Designing a minibinder for a plant THAP4-like beta-barrel

The target is a THAP4-like heme-binding beta-barrel domain-containing protein from land plants (Embryophyta), and the sequence used here may be just one domain of it. The binding site lies mostly on the barrel's strands, with a few loop residues at its edges.

Target sequence: MAEGNPPPLHPVLQPLSFLLGTWRGQGEGGFPTIQSFKYGEEIKLWHSGKPVIAYSQKTWKAASGEPMHAESGYWRPKPDGSIEVIIAQSTGLAEVQKGIYDAERKMVQLQSDAVCNASKVLSIGRVFEVKGDELMYTVEMGIHGHDQQPHLRAVLKKVTGI

Starting binder, 79 residues: MKSSFSSWLFNPEKSKKIILRLYARQAAKALPEKGGKEKVAKLMKSFLKATGSSGPLSEKLAAKFLKEVRAEVEKRRQQ

In silico complex, binder last:
């Protein structure tokens, strides 16, 4: 079929329809071993009509626009409120995330079940929340010697035009 | 000015509270279903994993989870 006709949304994805679209904004990060920093971020979530949401993310230095980090993956929700997410990071790190979603609260919480190809990262937690036209996104990170704790936080606005 | 950025970064207890409420709501929805007790037990284990807690703190959080589940169940019965 022509790529100009959007496919119908699979019923299993309906509770997560609030996430679909392109989101752009700013974030900040840090960790006990890392000096705080600020960055730009774009997240895209879309579907092909299959029961899977495709996900991509990129970040850049706010002042120069220089690329910093990118990742992509797939979100696989189930009718019982559980969800599995697979992410490949541009650094070579791969993660399997499992968690829950709440359509009424417009929230998704993920906790890593596996983290692969990492030199220091042992665990990753992620929370997504949508309020109005804003997506609030947090990442927690655990490394050897430091229990899982806040690492990244961003607020993005939905991009509404082309 | 909203301070949503600072509240997430500066307060791990707020993060745990948000996660607690999410899991407790799902547990309350699952409890009356077939196999509900097993689903609630699984959700509690997932909640504890998501908070990274062990030992006495784990037991304290497990008690908070069950208390929150009971509160959510009562709210649903009154609707």

The structures and the changes in binding described here are all computed predictions, not measurements.

At the start, the binder's N-terminal loop lies near target Val127, Thr138 and Arg153. Its first helix reaches target Glu140 and covers Ile100, Met107 and Gln109, while its second helix meets target Gln111 and Asp113. Each step makes one or more substitutions in the running best and is compared with it.

1. Binder Phe10, in the N-terminal loop, and Ser46, in the second helix, have no steady contact with the target. How would F10W and S46M together change the binder's engagement? They are predicted to strengthen it, and both enter the running best. Trp10 lies against target Pro150, His151, Leu152 and Arg153, and Met46 rests on target Gly99. The binder shifts, with its Trp8 leaving target Thr138 and its Leu9 leaving target Glu28. Both larger side chains probably cover surface their predecessors miss, but this step cannot divide the credit.

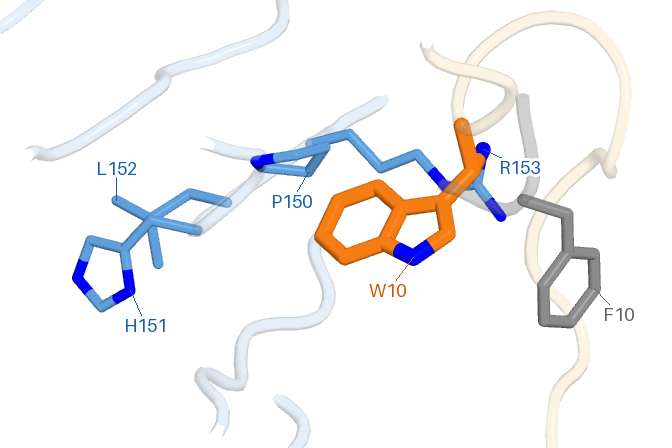
F10W near target Pro150, His151, Leu152 and Arg153, with the old binder overlaid on the new pose and the old side chain in gray, the new one in orange and target residues in blue. In every panel, a dashed line is a polar contact in that particular model; only those that persist from model to model count as bonds in the text.

2. Binder Arg25, in the first helix, forms salt bridges with target Asp102 and Glu104, and also rests against the like-charged target Arg105. Does the R25D variant retain less affinity than the running best? No, its predicted affinity is about the same, and Arg25 stays. Asp25 pairs with Arg105 but sits close to the negative Asp102. Because this patch carries both charges, reversing the binder's charge seems to trade one mix of attraction and repulsion for another.

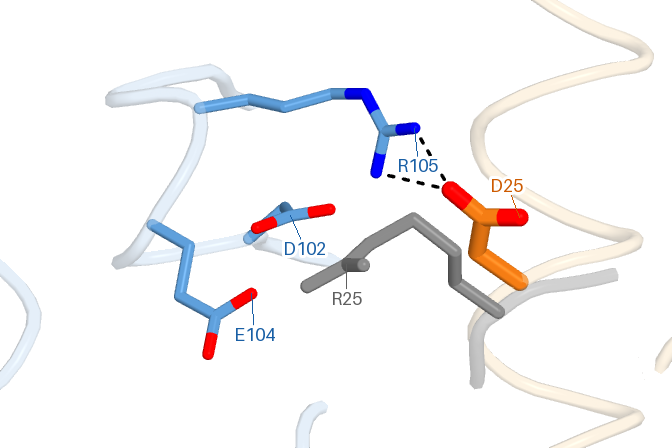
R25D beside target Asp102, Glu104 and Arg105.

3. Binder Leu22, also in the first helix, sits against target Asp102 and Met107. Does L22F leave binding unchanged? No, predicted binding goes down, so Leu22 is kept. Phe22 retains those neighbors and adds target Ile100, Tyr101 and Gln109. The wider contact does not explain the loss, though a rigid ring may fit this spot less comfortably than leucine.

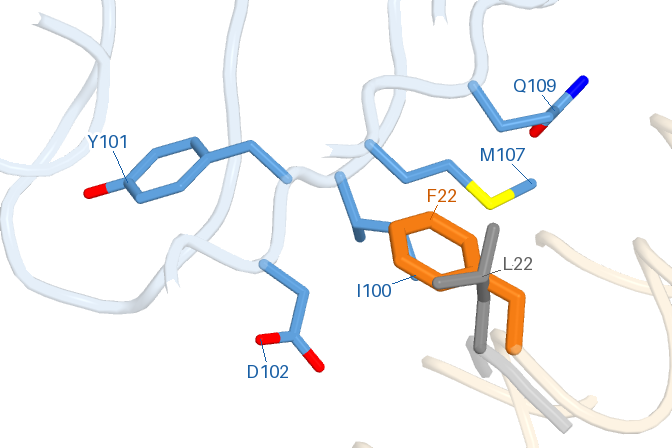
L22F among target Ile100, Tyr101, Asp102, Met107 and Gln109.

4. Binder Phe5, in the N-terminal loop, only grazes target Glu28 in the running best. After F5L, does the binder bind more or less avidly? Apparently neither: modelled binding looks about the same, and the substitution is not adopted. Leu5 finds no steady partner. The ring probably contributes little here, leaving little to lose.

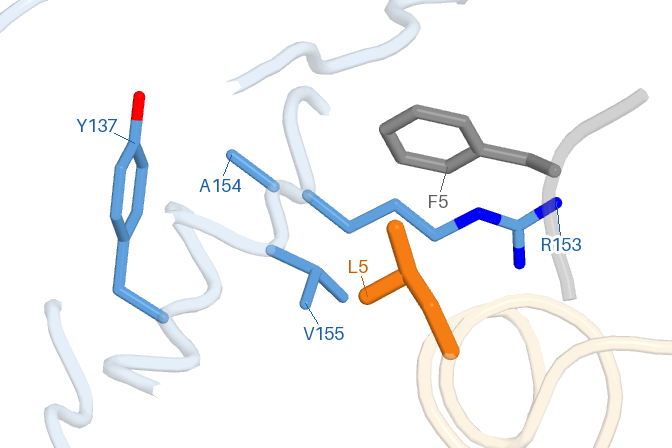
F5L with target Tyr137, Arg153, Ala154 and Val155, the old binder overlaid on the new pose.

5. Binder Met46 lies on target Gly99. Does M46Y strengthen or weaken the complex? It is predicted to weaken it, and Met46 remains. Tyr46 merely brushes target Lys98, the Gly99 contact is gone, and the binder shifts. Glycine leaves the strand's backbone exposed, and a flexible methionine may settle onto it more readily than a bulky ring can.

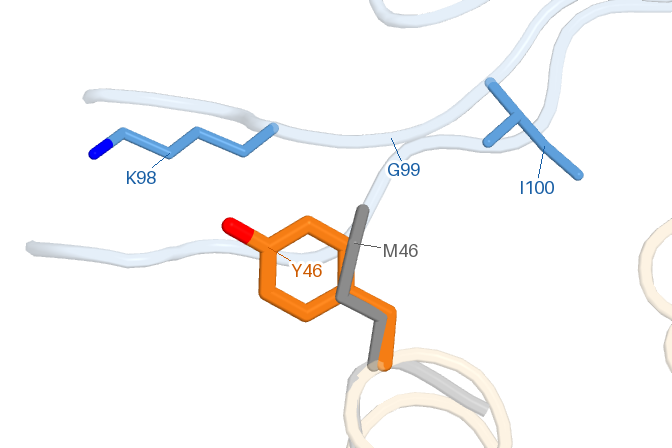
M46Y near target Lys98, Gly99 and Ile100.

6. Binder Ser15, in the first helix, makes only slight contact with target Glu140 at this point. Can I order S15R without expecting to lose binding? Yes, binding is predicted to improve, and Arg15 joins the running best. It lies along Glu140, forms a salt bridge with it and hydrogen-bonds to target Thr138. Elsewhere, binder Ser4 gains a hydrogen bond to target Ser36, and binder Trp10 loses touch with target His151. Arginine's reach and positive charge likely suit this acidic spot, and as the only substitution it earns the credit.

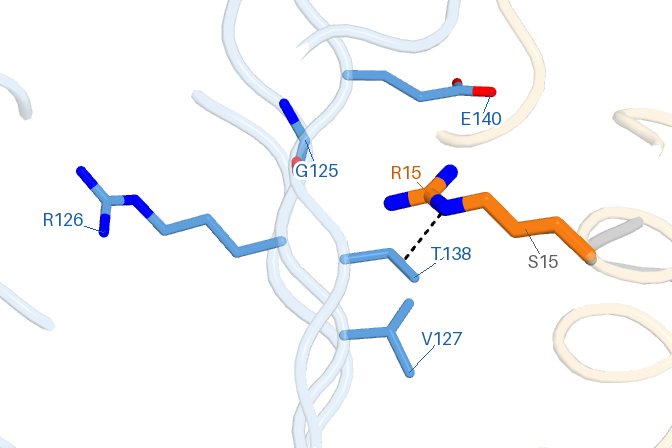
S15R with target Val127, Thr138 and Glu140.

7. Binder Trp8, in the N-terminal loop, now rests on target Glu28, Gly29 and Gly30. In the first helix, Tyr23 leans on target Ile100 and Gln109 and hydrogen-bonds to the latter, while Arg25 bridges to target Asp102 and Glu104. How would W8F, Y23E and R25Q change engagement? They are predicted to weaken it greatly, and none is kept. The variant cannot be placed on the target with confidence, so its contacts are unknown. Replacing a ring beside the hydrophobic Ile100 with a charge is a plausible cause, but the three effects cannot be separated.

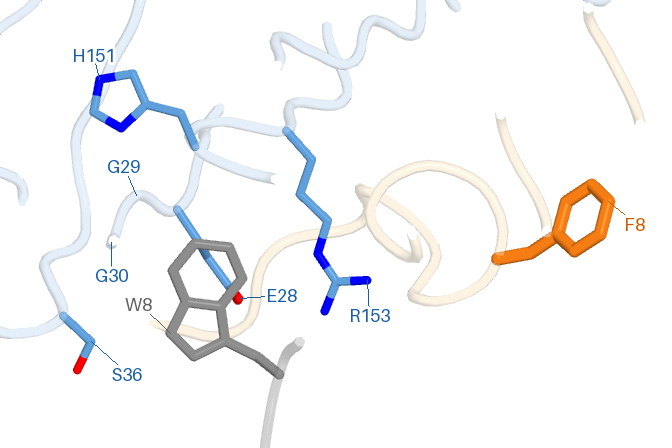
W8F near target Glu28, Gly29 and Gly30, with the variant overlaid on the earlier design's pose.

8. Binder Arg15 engages target Thr138 and Glu140, and Ile18, a turn along the helix, touches target Met107. Does the variant with R15E and I18L retain less affinity than the running best? Yes, far less by prediction, and both are dropped. Glu15 still hydrogen-bonds to Thr138 and meets target Val127, but the salt bridge is gone and the binder shifts. Leu18 keeps the Met107 contact. Suspicion therefore falls on placing a negative charge near Glu140, although Leu18 may share the blame.

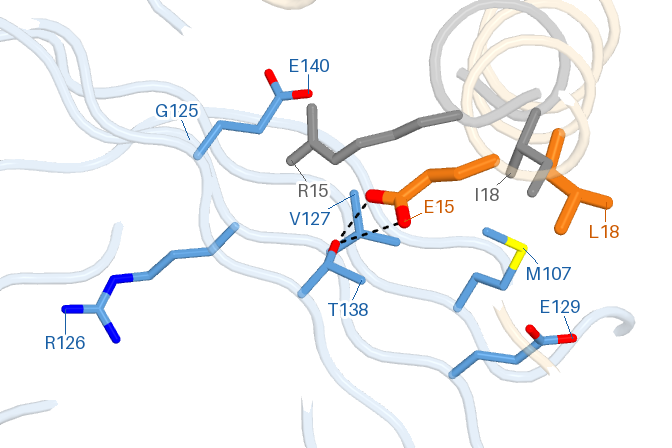
R15E and I18L with target Met107, Val127, Thr138 and Glu140.

9. Binder Phe5 lies against target Gly30 and Phe31 in the current model. Does F5V leave binding unchanged? Yes, predicted binding is roughly unchanged, and the running best stands. Val5 has no steady contact, and as the binder shifts, its Ser4 parts from target Ser36 and its Trp10 from target Thr138. Together with step 4, this suggests that the ring at position 5 is dispensable.

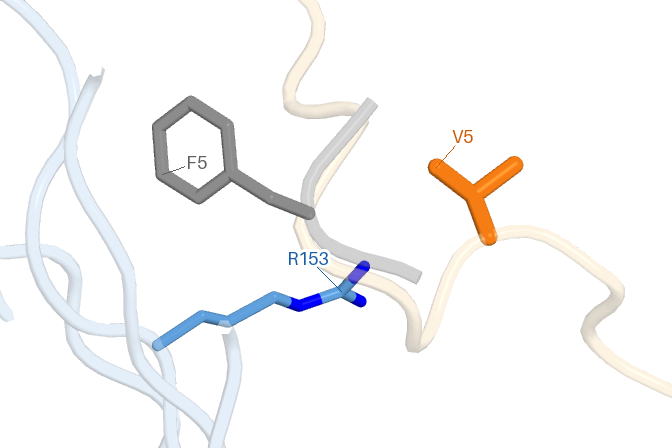
F5V near target Arg153, with the old binder overlaid on the new pose.

10. Binder Arg15 holds target Thr138 and Glu140, Met46 covers target Gly99, and Gly35, in a binder loop, has no steady contact. After R15S, G35N and M46A, does the binder bind more or less avidly? Much less avidly, the prediction says, so all three are discarded. Ser15 offers a hydrogen bond to Glu140 but no salt bridge, neither Asn35 nor Ala46 holds onto the target, and the pose moves. Undoing step 6 probably accounts for part of the drop, and uncovering Gly99 or losing glycine's flexibility may add to it.

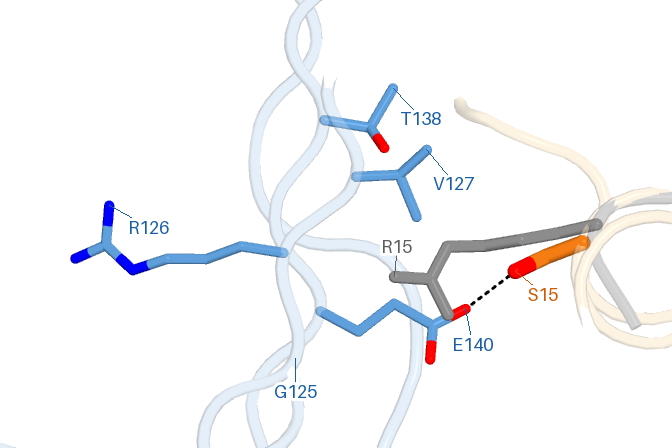
R15S with target Val127, Thr138 and Glu140.

11. Binder Leu9, in the N-terminal loop, has no lasting contact with the target. Does L9A strengthen or weaken the complex? It is predicted to do neither to any real degree, and Leu9 stays. Ala9 just skims target Pro150 and Arg153, so there seems to be little packing at stake. The bond from binder Ser4 to target Ser36 again disappears without evident cost, which suggests it matters little.

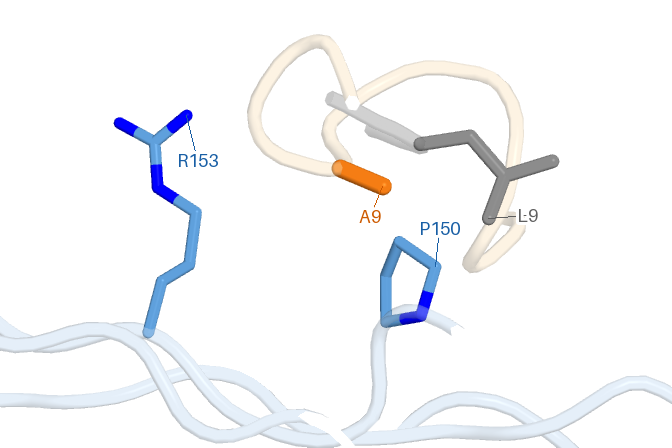
L9A near target Pro150 and Arg153.

12. Binder Trp8 sits on target Glu28, Gly29 and Gly30, and Tyr23 on target Ile100 and Gln109. Can I order W8Y with Y23Q and expect binding to hold? No, predicted binding drops, and neither is carried forward. Tyr8 hydrogen-bonds to target Glu129 instead of covering the old patch. Gln23 keeps the Ile100 contact and the hydrogen bond to Gln109 but no longer packs against that residue. Binder Lys49 gains a hydrogen bond to the backbone of target Ser112. New polar contacts may not repay the lost aromatic packing, though either substitution could be responsible.

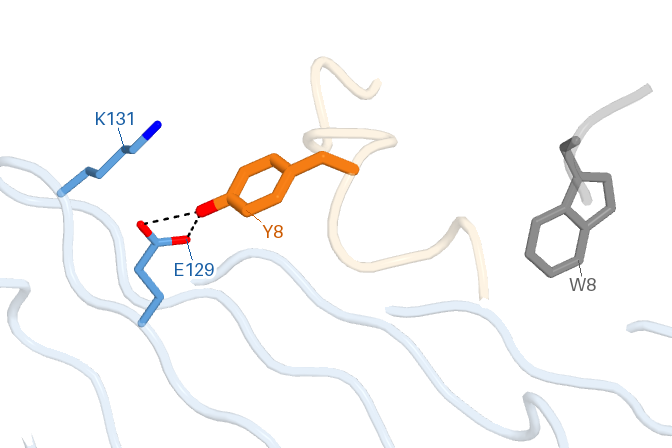
W8Y near target Glu129 and Lys131, with the old binder overlaid on the new pose.

13. Binder Tyr23 both packs against target Ile100 and Gln109 and hydrogen-bonds to Gln109. How would Y23L alone change engagement? It is predicted to weaken it, so Tyr23 is retained. Leu23 touches Ile100 but loses Gln109 altogether, and binder Lys49 again reaches the backbone of target Ser112. Tyrosine probably suits this place because it supplies a broad ring and a polar group together, whereas leucine and glutamine each do only part of the job.

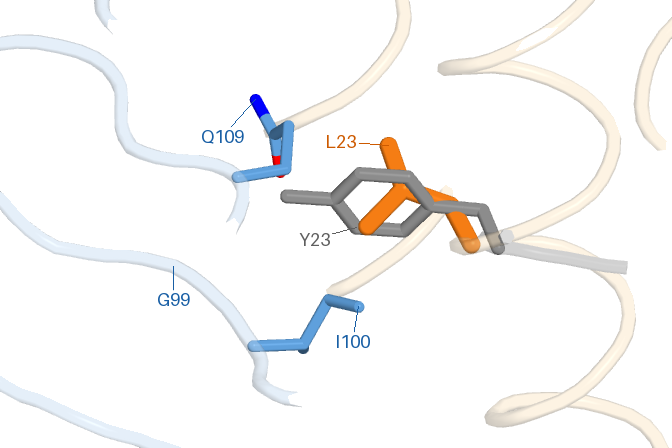
Y23L with target Gly99, Ile100 and Gln109.

14. Binder Trp10 now lies against target Thr138, Glu140 and Pro150, and Ile18 against target Met107. Does the variant with W10L and I18L retain less affinity than the running best? Yes, its computed affinity is lower, and both are set aside. Leu10 only brushes target Pro150 and Arg153, while Leu18 still meets Met107. Binder Arg15 loses its hydrogen bond to Thr138, and binder Ile19 leaves target Val127. Losing the broad indole is the likelier cause, but Leu18 is present in this setback and in step 8, so it cannot be cleared.

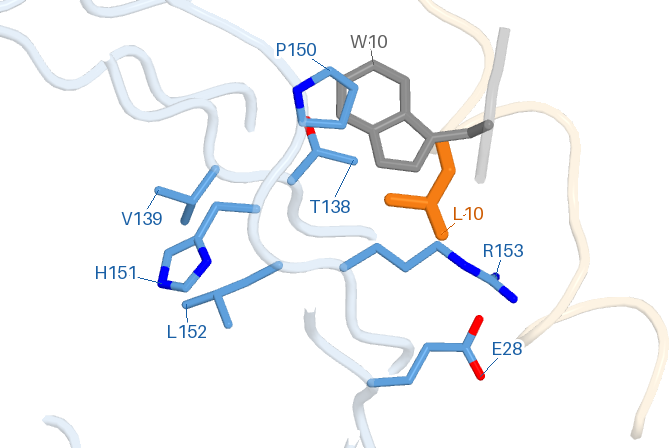
W10L with target Thr138, Pro150 and Arg153.

15. In the binder's N-terminal loop, Ser3 has no steady contact, Phe5 rests on target Gly30 and Phe31, and Trp8 on target Glu28, Gly29 and Gly30. Do S3L, F5V and W8A together leave binding unchanged? No, predicted binding goes up, and all three enter the running best. Leu3 settles on target Gln26 and Glu28, Val5 grazes target Glu134, Met136 and Val155, and Ala8 has no steady contact. The pose shifts, bringing binder Leu9 onto target Val127 and moving binder Trp10 off target Pro150 and onto Val155. Shedding two large rings may let the loop lie more favorably, with Leu3 as a new foothold. F5V alone makes little difference in step 9, so the gain probably needs one or both of the others.

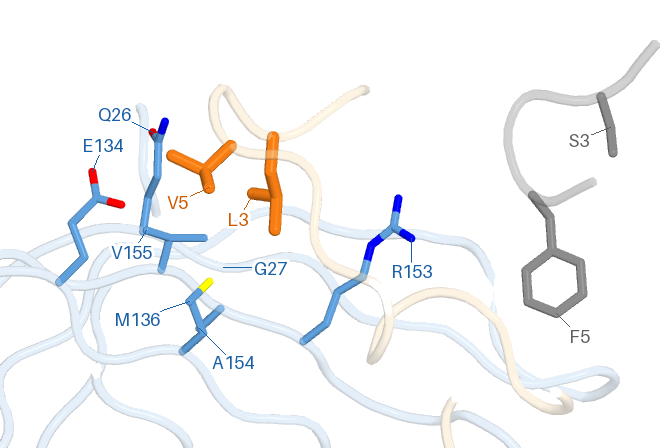
F5V and S3L with target Gln26, Glu134, Met136 and Val155, the old binder overlaid on the new pose.

The design from step 15 is the best overall. It carries S3L, F5V, W8A, F10W, S15R and S46M, is predicted to bind far better than the starting binder, and has a confidently modelled interface.

Final binder: MKLSVSSALWNPEKRKKIILRLYARQAAKALPEKGGKEKVAKLMKMFLKATGSSGPLSEKLAAKFLKEVRAEVEKRRQQ

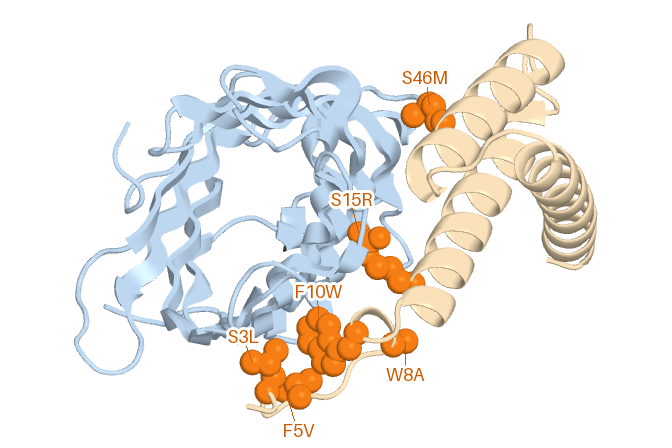
The whole final complex, with the target in pale blue, the binder in pale orange and the side chains that differ from the start as orange spheres.

What does this target want from a binder? The predictions most clearly favor three residues on the binder's first helix: a long, positive Arg15 for target Glu140 and Thr138, a moderately sized aliphatic Leu22 beside target Met107, and Tyr23 for both packing and hydrogen bonding at target Ile100 and Gln109. They also favor the flexible Met46 over target Gly99 and the broad Trp10 against target Met136, Thr138, Arg153 and Val155, though Trp10 is never tested alone.

Binder Ile18, Ile19, Gln26, Lys49 and Ala50 also line the modelled interface, with Lys49 pairing with target Asp113, but their individual worth is not established. Position 25 accepts either arginine or aspartate, and positions 5 and 9 tolerate smaller side chains when changed singly. In the N-terminal loop, the predictions favor Leu3, Val5 and Ala8 as a set.

They argue against phenylalanine at 22, tyrosine at 46, giving up the tyrosine at 23, and a short or acidic residue at 15. Extra contacts alone are no guarantee of better predicted binding, since each side chain must also suit the shape and charge of the surface it meets.